# Substitutions in a nanobody against a peptidase M15A domain protein

The target is a peptidase M15A C-terminal domain-containing protein from Enterobacterales.

Target sequence: MAPTPLSAHFNKEEFACNDGCGGDFDVPPELINILEIARAAFNEPIHINSGFRCVPYNHVVGGATNSFHLKAWAADIVINNVSPKKVYDYFDQTDPDKYGVIEYDTFVHIDVRAIKYHKPLN

Starting nanobody, numbered sequentially rather than by an antibody scheme: EVQLVESGGRLVRTGGSLRLSCAASGSGFGTYIMGWFRQAPGKEREVVALINPSGSITWHADFVKGRFTISRDNAKNTVYLQMNSLKPEDTAVYYCAAIDEETKKNYWGQGTQVTVSS

Folding the sequences together gives this model.
Amino acid sequence: MAPTPLSAHFNKEEFACNDGCGGDFDVPPELINILEIARAAFNEPIHINSGFRCVPYNHVVGGATNSFHLKAWAADIVINNVSPKKVYDYFDQTDPDKYGVIEYDTFVHIDVRAIKYHKPLN
Amino acid sequence: EVQLVESGGRLVRTGGSLRLSCAASGSGFGTYIMGWFRQAPGKEREVVALINPSGSITWHADFVKGRFTISRDNAKNTVYLQMNSLKPEDTAVYYCAAIDEETKKNYWGQGTQVTVSS
Repeated sequence: MAPTPLSAHFNKEEFACNDGCGGDFDVPPELINILEIARAAFNEPIHINSGFRCVPYNHVVGGATNSFHLKAWAADIVINNVSPKKVYDYFDQTDPDKYGVIEYDTFVHIDVRAIKYHKPLN
Repeated sequence: EVQLVESGGRLVRTGGSLRLSCAASGSGFGTYIMGWFRQAPGKEREVVALINPSGSITWHADFVKGRFTISRDNAKNTVYLQMNSLKPEDTAVYYCAAIDEETKKNYWGQGTQVTVSS
């Protein structure tokens, strides 16, 4: 099937629940926009490790019951050739008063929550 | 990569019990989230149960809670679905799935038919 474009570099299918459930979701344009800006800033592809999560999948991966992944407001990302710390620092510095940004060992979580939450790994 | 083969589907009476098995071959079984999905004719495929790699966290759909139990035996590379108190509404093809969180690849078995007579 042809991909469903959301922007120049992101397709809807990249944000689908990883369990293959086929659950429907809408990714906020604001999330796509900040990802495109980050991609341009690093000049590297961004991989979406996890976008939308259905309730069953969110549960078995240990996700919070109010996770922003449940409504497709969040993405766990890896940027080619860029460490999670550098990705975290980018969002922390670029949008210091907005969004959820959480650094993990191998990826960064970014979401478009109403009240800022930025948490580095250490 | 992993290949999945389901077995155990058959015709059973309402109120009966059945155990489905899904044997995995290949590498990486202990790192996958495993699941059972089902699809009835004319309906979309739906998740029945999921289990994390260690087996410590499970999820079951409300329509099967108290009746179905997912489990896994990582030494045998096998995932199970114990199905009790079967109803005609449980009639479907049941699929085993393996989910590789690192690569985002999903692996599916061929399915096994469960038919529950009234």

All structures and binding effects here are computed predictions, not measurements.

## 1. E101M

Glu101, in the binder's CDR3, hydrogen-bonds to the target's Tyr57. What happens when E101M replaces its carboxylate with a nonpolar thioether?

The design ranks about the same, so the starting sequence remains the template, the best design so far. Met101 only grazes the target's Asn49, Tyr57 and Val61, which suggests that the lost hydrogen bond contributes little.

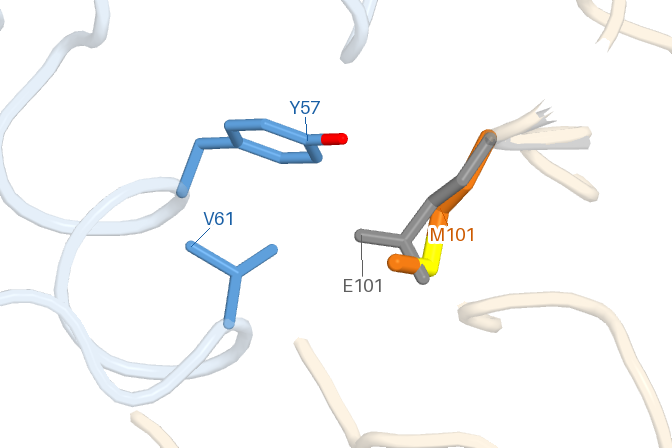
E101M beside target Tyr57 and Val61, with the old side chain gray, the new one orange and target residues blue. The close-ups each come from a single predicted structure, whose polar contacts are dashed; some don't hold up in repeat predictions, and the text doesn't count them.

## 2. K105L+N106H

In CDR3, Lys105 has no lasting target contact, while Asn106 hydrogen-bonds to the backbone of the target's Asn18. How does K105L+N106H fare?

It ranks far lower, and the nanobody can no longer be placed reliably on the target. A histidine ring may be unable to reproduce the small amide's bond, though this trial cannot separate the two substitutions.

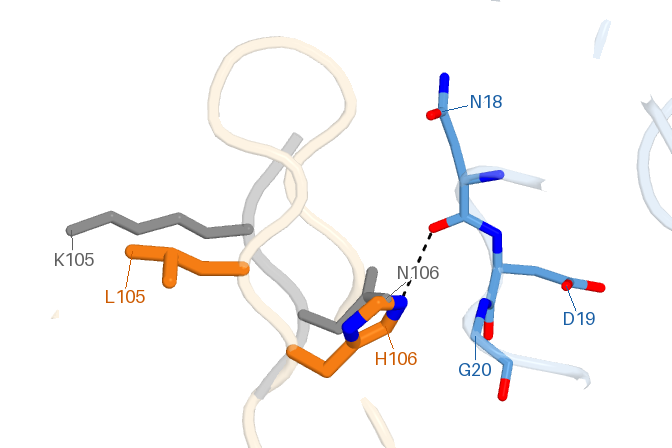
K105L+N106H with target Asn18, Asp19 and Gly20.

## 3. T58D+I99Y

Thr58 in CDR2 bonds through its backbone to the target's His59, and Ile99 in CDR3 rests against the target's Asn18 and Asp19. What follows from T58D+I99Y?

The pair is predicted to diminish binding greatly, and no dependable complex emerges. Tyrosine may be too bulky for the isoleucine's place, or the new negative charge may be unfavorable.

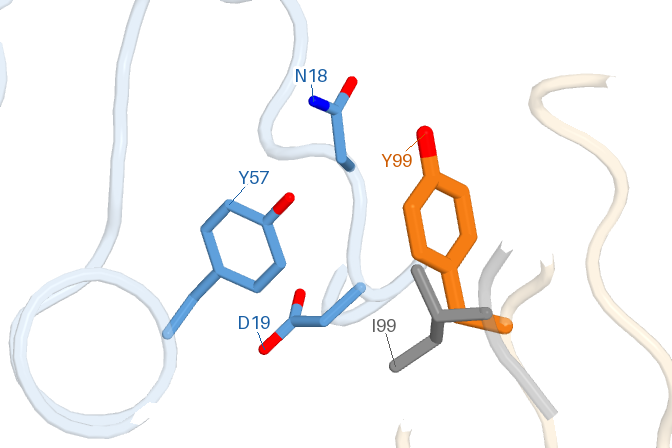
I99Y with target Asn18, Asp19 and Tyr57.

## 4. L50R+T58Q

Leu50 in CDR2 lies against Pro56 and Val60 on a target helix, the same helix whose His59 bonds to the binder's Thr58. Where does L50R+T58Q rank?

Far lower than the template, with a binding position too uncertain to read contacts from. Forcing a charged arginine against nonpolar side chains is a plausible cause, although Gln58 may share the blame.

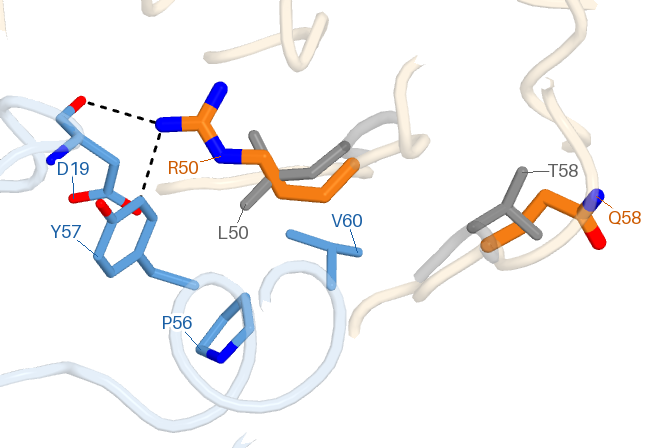
L50R+T58Q with target Asp19, Pro56, Tyr57 and Val60.

## 5. I33P+M34V

In CDR1, Ile33 contacts the target's Tyr57 and Val60, while Met34 makes no consistent contact. What does I33P+M34V do?

It is predicted to diminish binding. Pro33 only brushes the target's Tyr57 and Val61, and Val34 stays out of contact. Binder Asn52, Ile99 and Glu101 gain contacts with target Val60, Tyr57 and Asn18, respectively, but binder Val47 leaves target Pro56, and binder Thr58 and Trp59 let go of target His59. The substitutions may reshape CDR1 and tilt the nanobody on the helix.

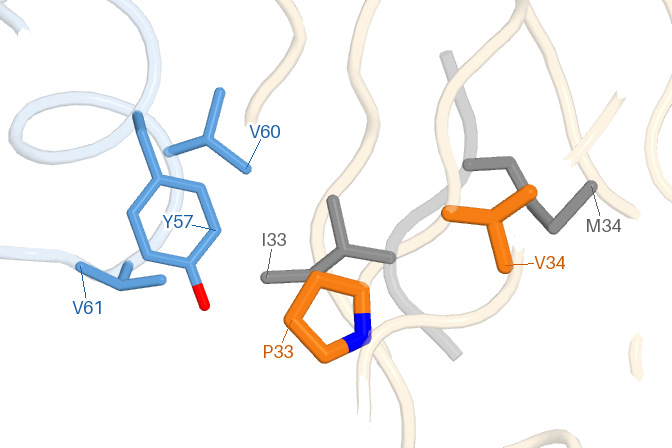
I33P+M34V with target Tyr57, Val60 and Val61.

## 6. D100S+E101M

The binder's Asp100 has no stable partner on the target, and its neighbor Glu101 bonds to the target's Tyr57. What if D100S+E101M removes both negative charges?

The design ranks higher and becomes the template. Ser100 lightly touches the target's Asn18 and Tyr57, while Met101 sits against target Val61 and bonds through its backbone to Asn18. Binder Glu102 gains a backbone hydrogen bond to target His47 and a contact with Asn49. Binder Asn52 reaches target Val60, although framework Val47 loses target Pro56.

Since E101M alone is neutral, the gain seems to need Ser100, by itself or together with methionine. Removing the aspartate may let CDR3 settle closer to the target.

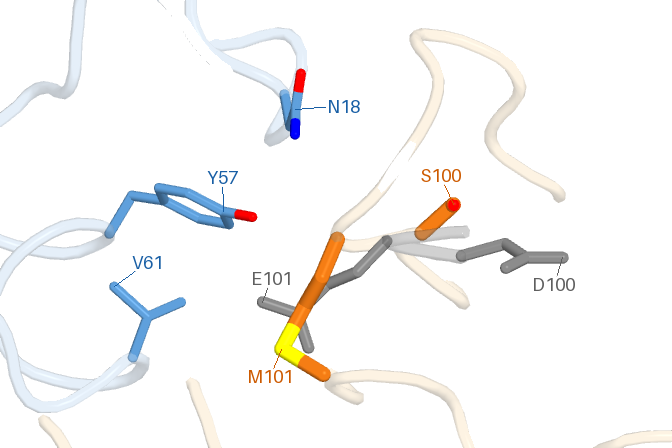
D100S+E101M with target Asn18, Tyr57 and Val61.

## 7. N52L+W59M

In CDR2, Asn52 now meets the target's Val60, and Trp59 covers the target's Pro56 and His59. How does this helix receive the nonpolar side chains of N52L+W59M?

Predicted binding diminishes sharply, and the modelled placement is unreliable. Methionine lacks tryptophan's broad, flat face, which may matter here, but Leu52 could also contribute.

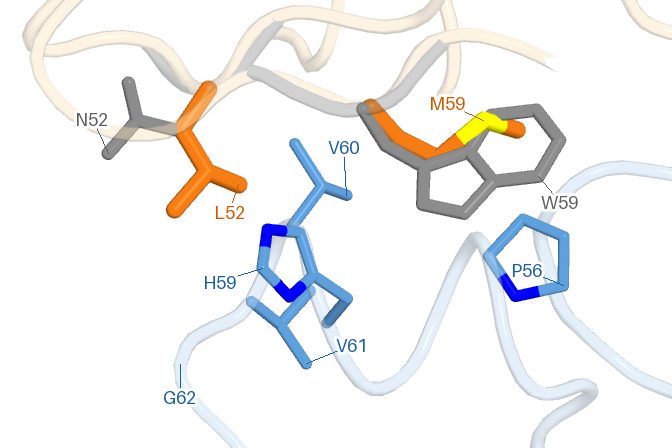
N52L+W59M laid onto the earlier design's pose, with target Pro56, His59, Val60, Val61 and Gly62.

## 8. N106H

The binder's Asn106 still bonds to the backbone of the target's Asn18. What does N106H do on its own?

It ranks far lower, again without a trustworthy arrangement of the two proteins. Histidine alone is therefore enough to cause a large loss in this template. It can form hydrogen bonds, but its ring probably has the wrong size or geometry for this one.

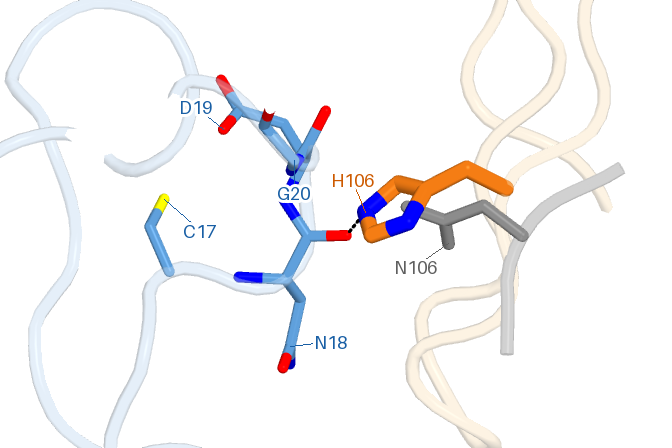
N106H with target Cys17, Asn18, Asp19 and Gly20.

## 9. I33V

The binder's Ile33 leans on the target's Tyr57 and Val60. What is the effect of trimming it by one carbon with I33V?

The substitution is predicted to boost binding and joins the template. Val33 keeps the contact with Val60 and gives up Tyr57, while binder Glu102 loosens against target Asn49. These losses do not explain the gain, though a smaller side chain might relieve crowding beside the helix.

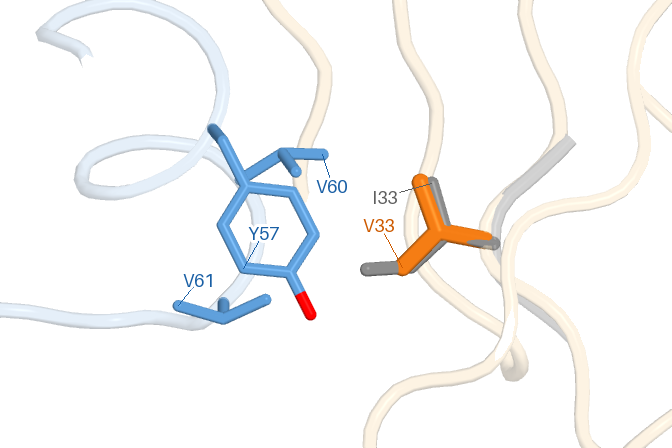
I33V with target Tyr57, Val60 and Val61.

## 10. W59M+T103V

The binder's Trp59 lies over the target's Pro56 and His59, and Thr103 in CDR3 just skims the target's Asn18 and Asn49. How does W59M+T103V compare?

It ranks far lower. Met59 reaches the same two residues and Val103 still skims Asn18, so the contacts reveal little. Both trials containing W59M fall steeply, which hints that the aromatic surface matters, but neither isolates it.

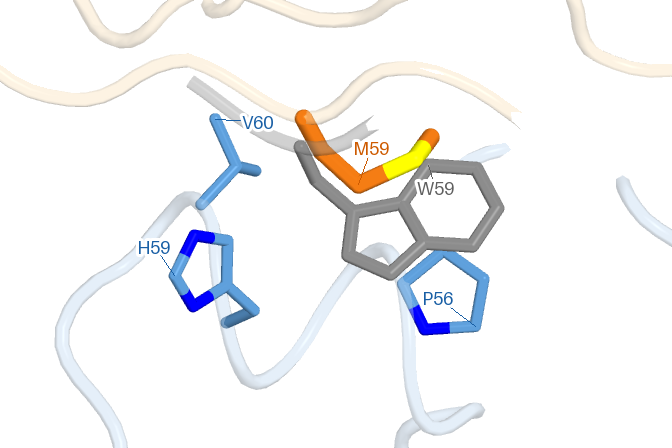
W59M with target Pro56, His59 and Val60.

## 11. L50V

The binder's Leu50 presses against the target's Pro56 and Val60. What happens when L50V shortens it but keeps it nonpolar?

The change is predicted to diminish binding greatly. Val50 keeps both partners and binder Ile99 gains target Tyr57, so the contacts do not account for the drop. Valine branches nearer the backbone and may fill the space less snugly than leucine.

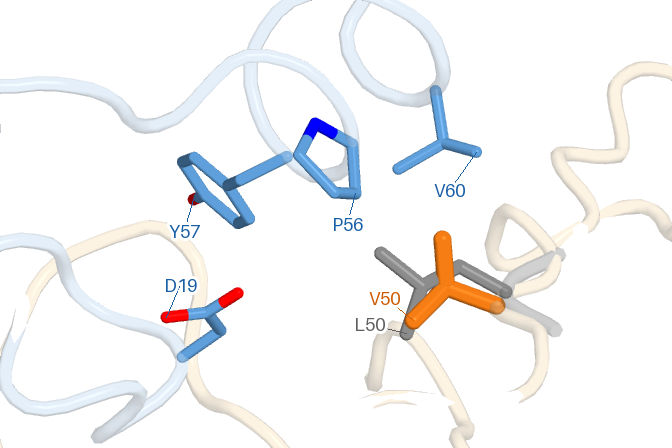
L50V with target Asp19, Pro56, Tyr57 and Val60.

## 12. T58L+N106Q

The binder's Thr58 uses its backbone to bond to target His59, and its Asn106 bonds to the backbone of target Asn18. What comes of T58L+N106Q, which keeps an amide at position 106?

The design ranks far lower and yields no credible binding geometry. Glutamine's extra carbon may carry the amide past its partner, though an effect of Leu58 cannot be excluded.

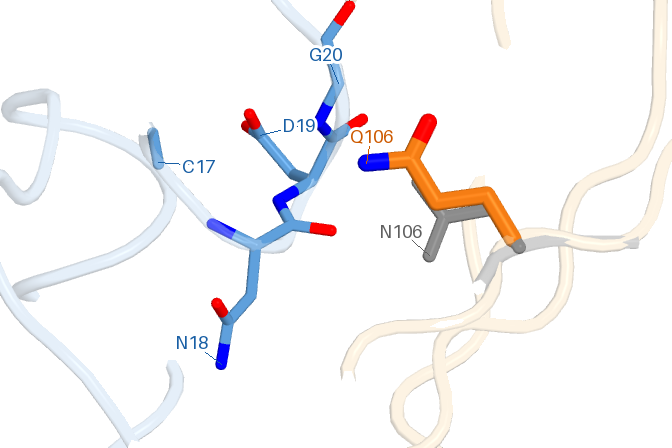
N106Q laid onto the earlier design's pose, with target Cys17, Asn18, Asp19 and Gly20.

## 13. T58S+E102L

Glu102 in CDR3 now only grazes the target's Asn18, Ile48 and Asn49, while binder Thr58 holds its backbone bond to target His59. Does T58S+E102L shift the ranking?

Predicted binding is essentially unchanged, and the template stays. Ser58 preserves the bond to His59, and the backbone of Leu102 bonds to the target's His47. The glutamate's charge appears dispensable.

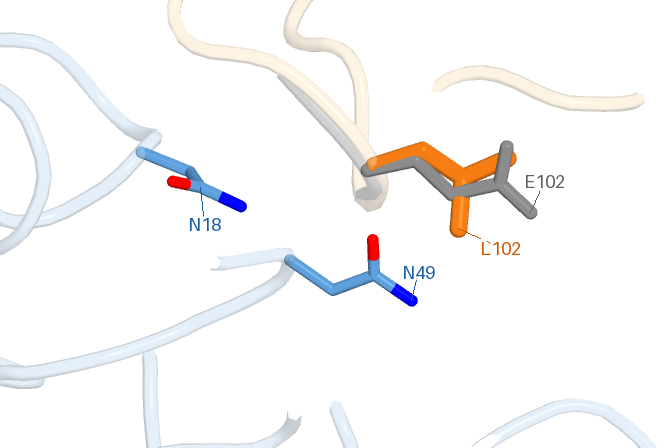
E102L with target Asn18 and Asn49.

## 14. T58R+E102T

The same binder positions change again: Thr58, bonded to target His59, and Glu102, loosely touching target Asn18, Ile48 and Asn49. What about T58R+E102T?

This pair ranks higher, and both substitutions enter the template. Arg58 retains the backbone bond to His59. Thr102 bonds through its backbone to the target's His47 and also fits against Asn49. Threonine's short, branched side chain may suit this target strand, but the credit cannot be divided between it and arginine.

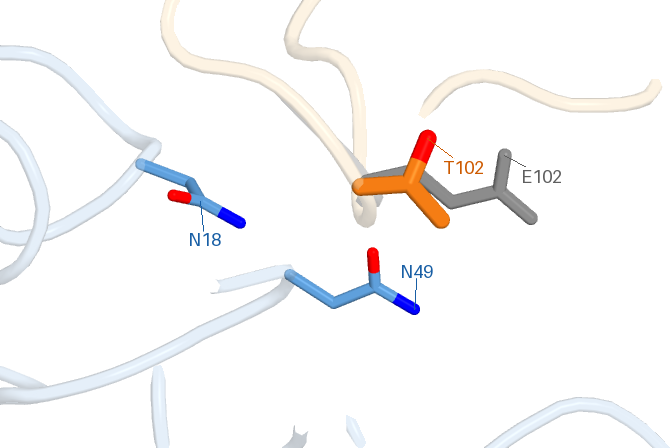
E102T with target Asn18 and Asn49.

## 15. N106T

The binder's Asn106 keeps its hydrogen bond to the target backbone at Asn18. How does N106T, with a shorter polar side chain, perform?

It ranks lower. Thr106 still makes the bond, and binder Lys104 gains a contact with target Phe15 and a bond to the backbone of target Ile48. The contacts leave the decline unexplained; perhaps a hydroxyl meets Asn18 at a less favorable angle than the amide does.

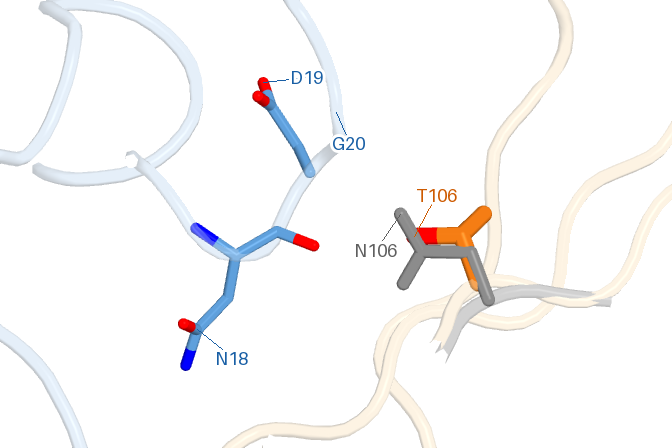
N106T with target Asn18, Asp19 and Gly20.

## 16. V33I+S100P

The binder's Val33 touches target Val60, and its Ser100 now bonds through the backbone to target Asn18. What results when V33I+S100P restores isoleucine and stiffens CDR3?

The pair is predicted to diminish binding steeply. Ile33 regains target Tyr57 and binder Lys104 bonds to the backbone of target Ile48, but Pro100 merely brushes Asn18. Proline has no backbone NH and restricts the loop's shape, which could explain the lost bond. Reversing the favorable I33V probably adds to the cost.

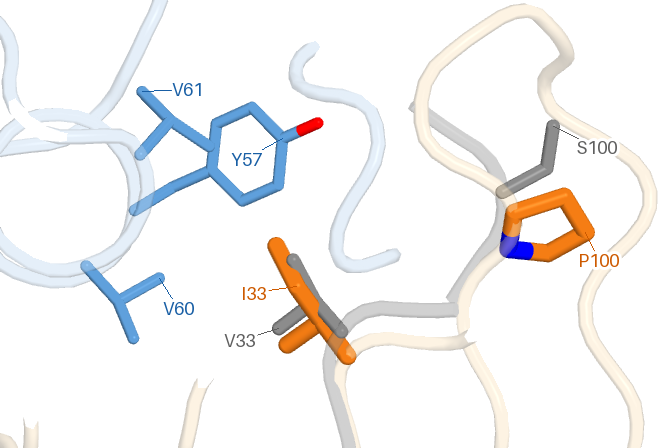
V33I+S100P with target Tyr57, Val60 and Val61.

## The resulting design

The best design carries I33V+T58R+D100S+E101M+E102T. It ranks far higher than the start, and its interface is predicted with confidence.

Final sequence: EVQLVESGGRLVRTGGSLRLSCAASGSGFGTYVMGWFRQAPGKEREVVALINPSGSIRWHADFVKGRFTISRDNAKNTVYLQMNSLKPEDTAVYYCAAISMTTKKNYWGQGTQVTVSS

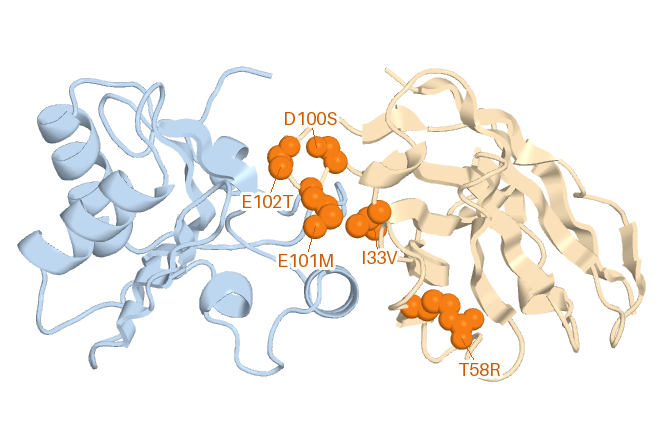
The whole final complex, with the target pale blue, the binder pale orange and side chains that differ from the start as orange spheres.

## What this target wants from a binder

At the target helix bearing Pro56, His59, Val60 and Val61, the predictions favor closely fitted nonpolar side chains: the binder's Val33, Leu50, Ile57, Trp59 and Met101, with Asn52 alongside. Size matters, since valine outranks isoleucine at position 33 but falls far below leucine at position 50. Binder position 58 bonds through its backbone, and both serine and arginine appear in designs that hold or improve their rank.

Around the target's Asn18 loop and the strand from His47 to Asn49, the predictions favor hydrogen bonds from CDR3, many involving backbone atoms. The best design has uncharged Ser100, Met101 and Thr102 in place of an acidic run. Binder Ile99 rests on target Asn18 and Asp19, and binder Lys104 engages target Glu14, Ala16 and Asn18. At binder position 106 asparagine is preferred, with threonine ranking lower and histidine far lower.

The predictions argue most directly against shortening the binder's Leu50 or replacing its Asn106. On the weaker evidence of paired substitutions, they also disfavor proline at binder positions 33 and 100, arginine at 50, tyrosine at 99 and loss of the aromatic ring at 59.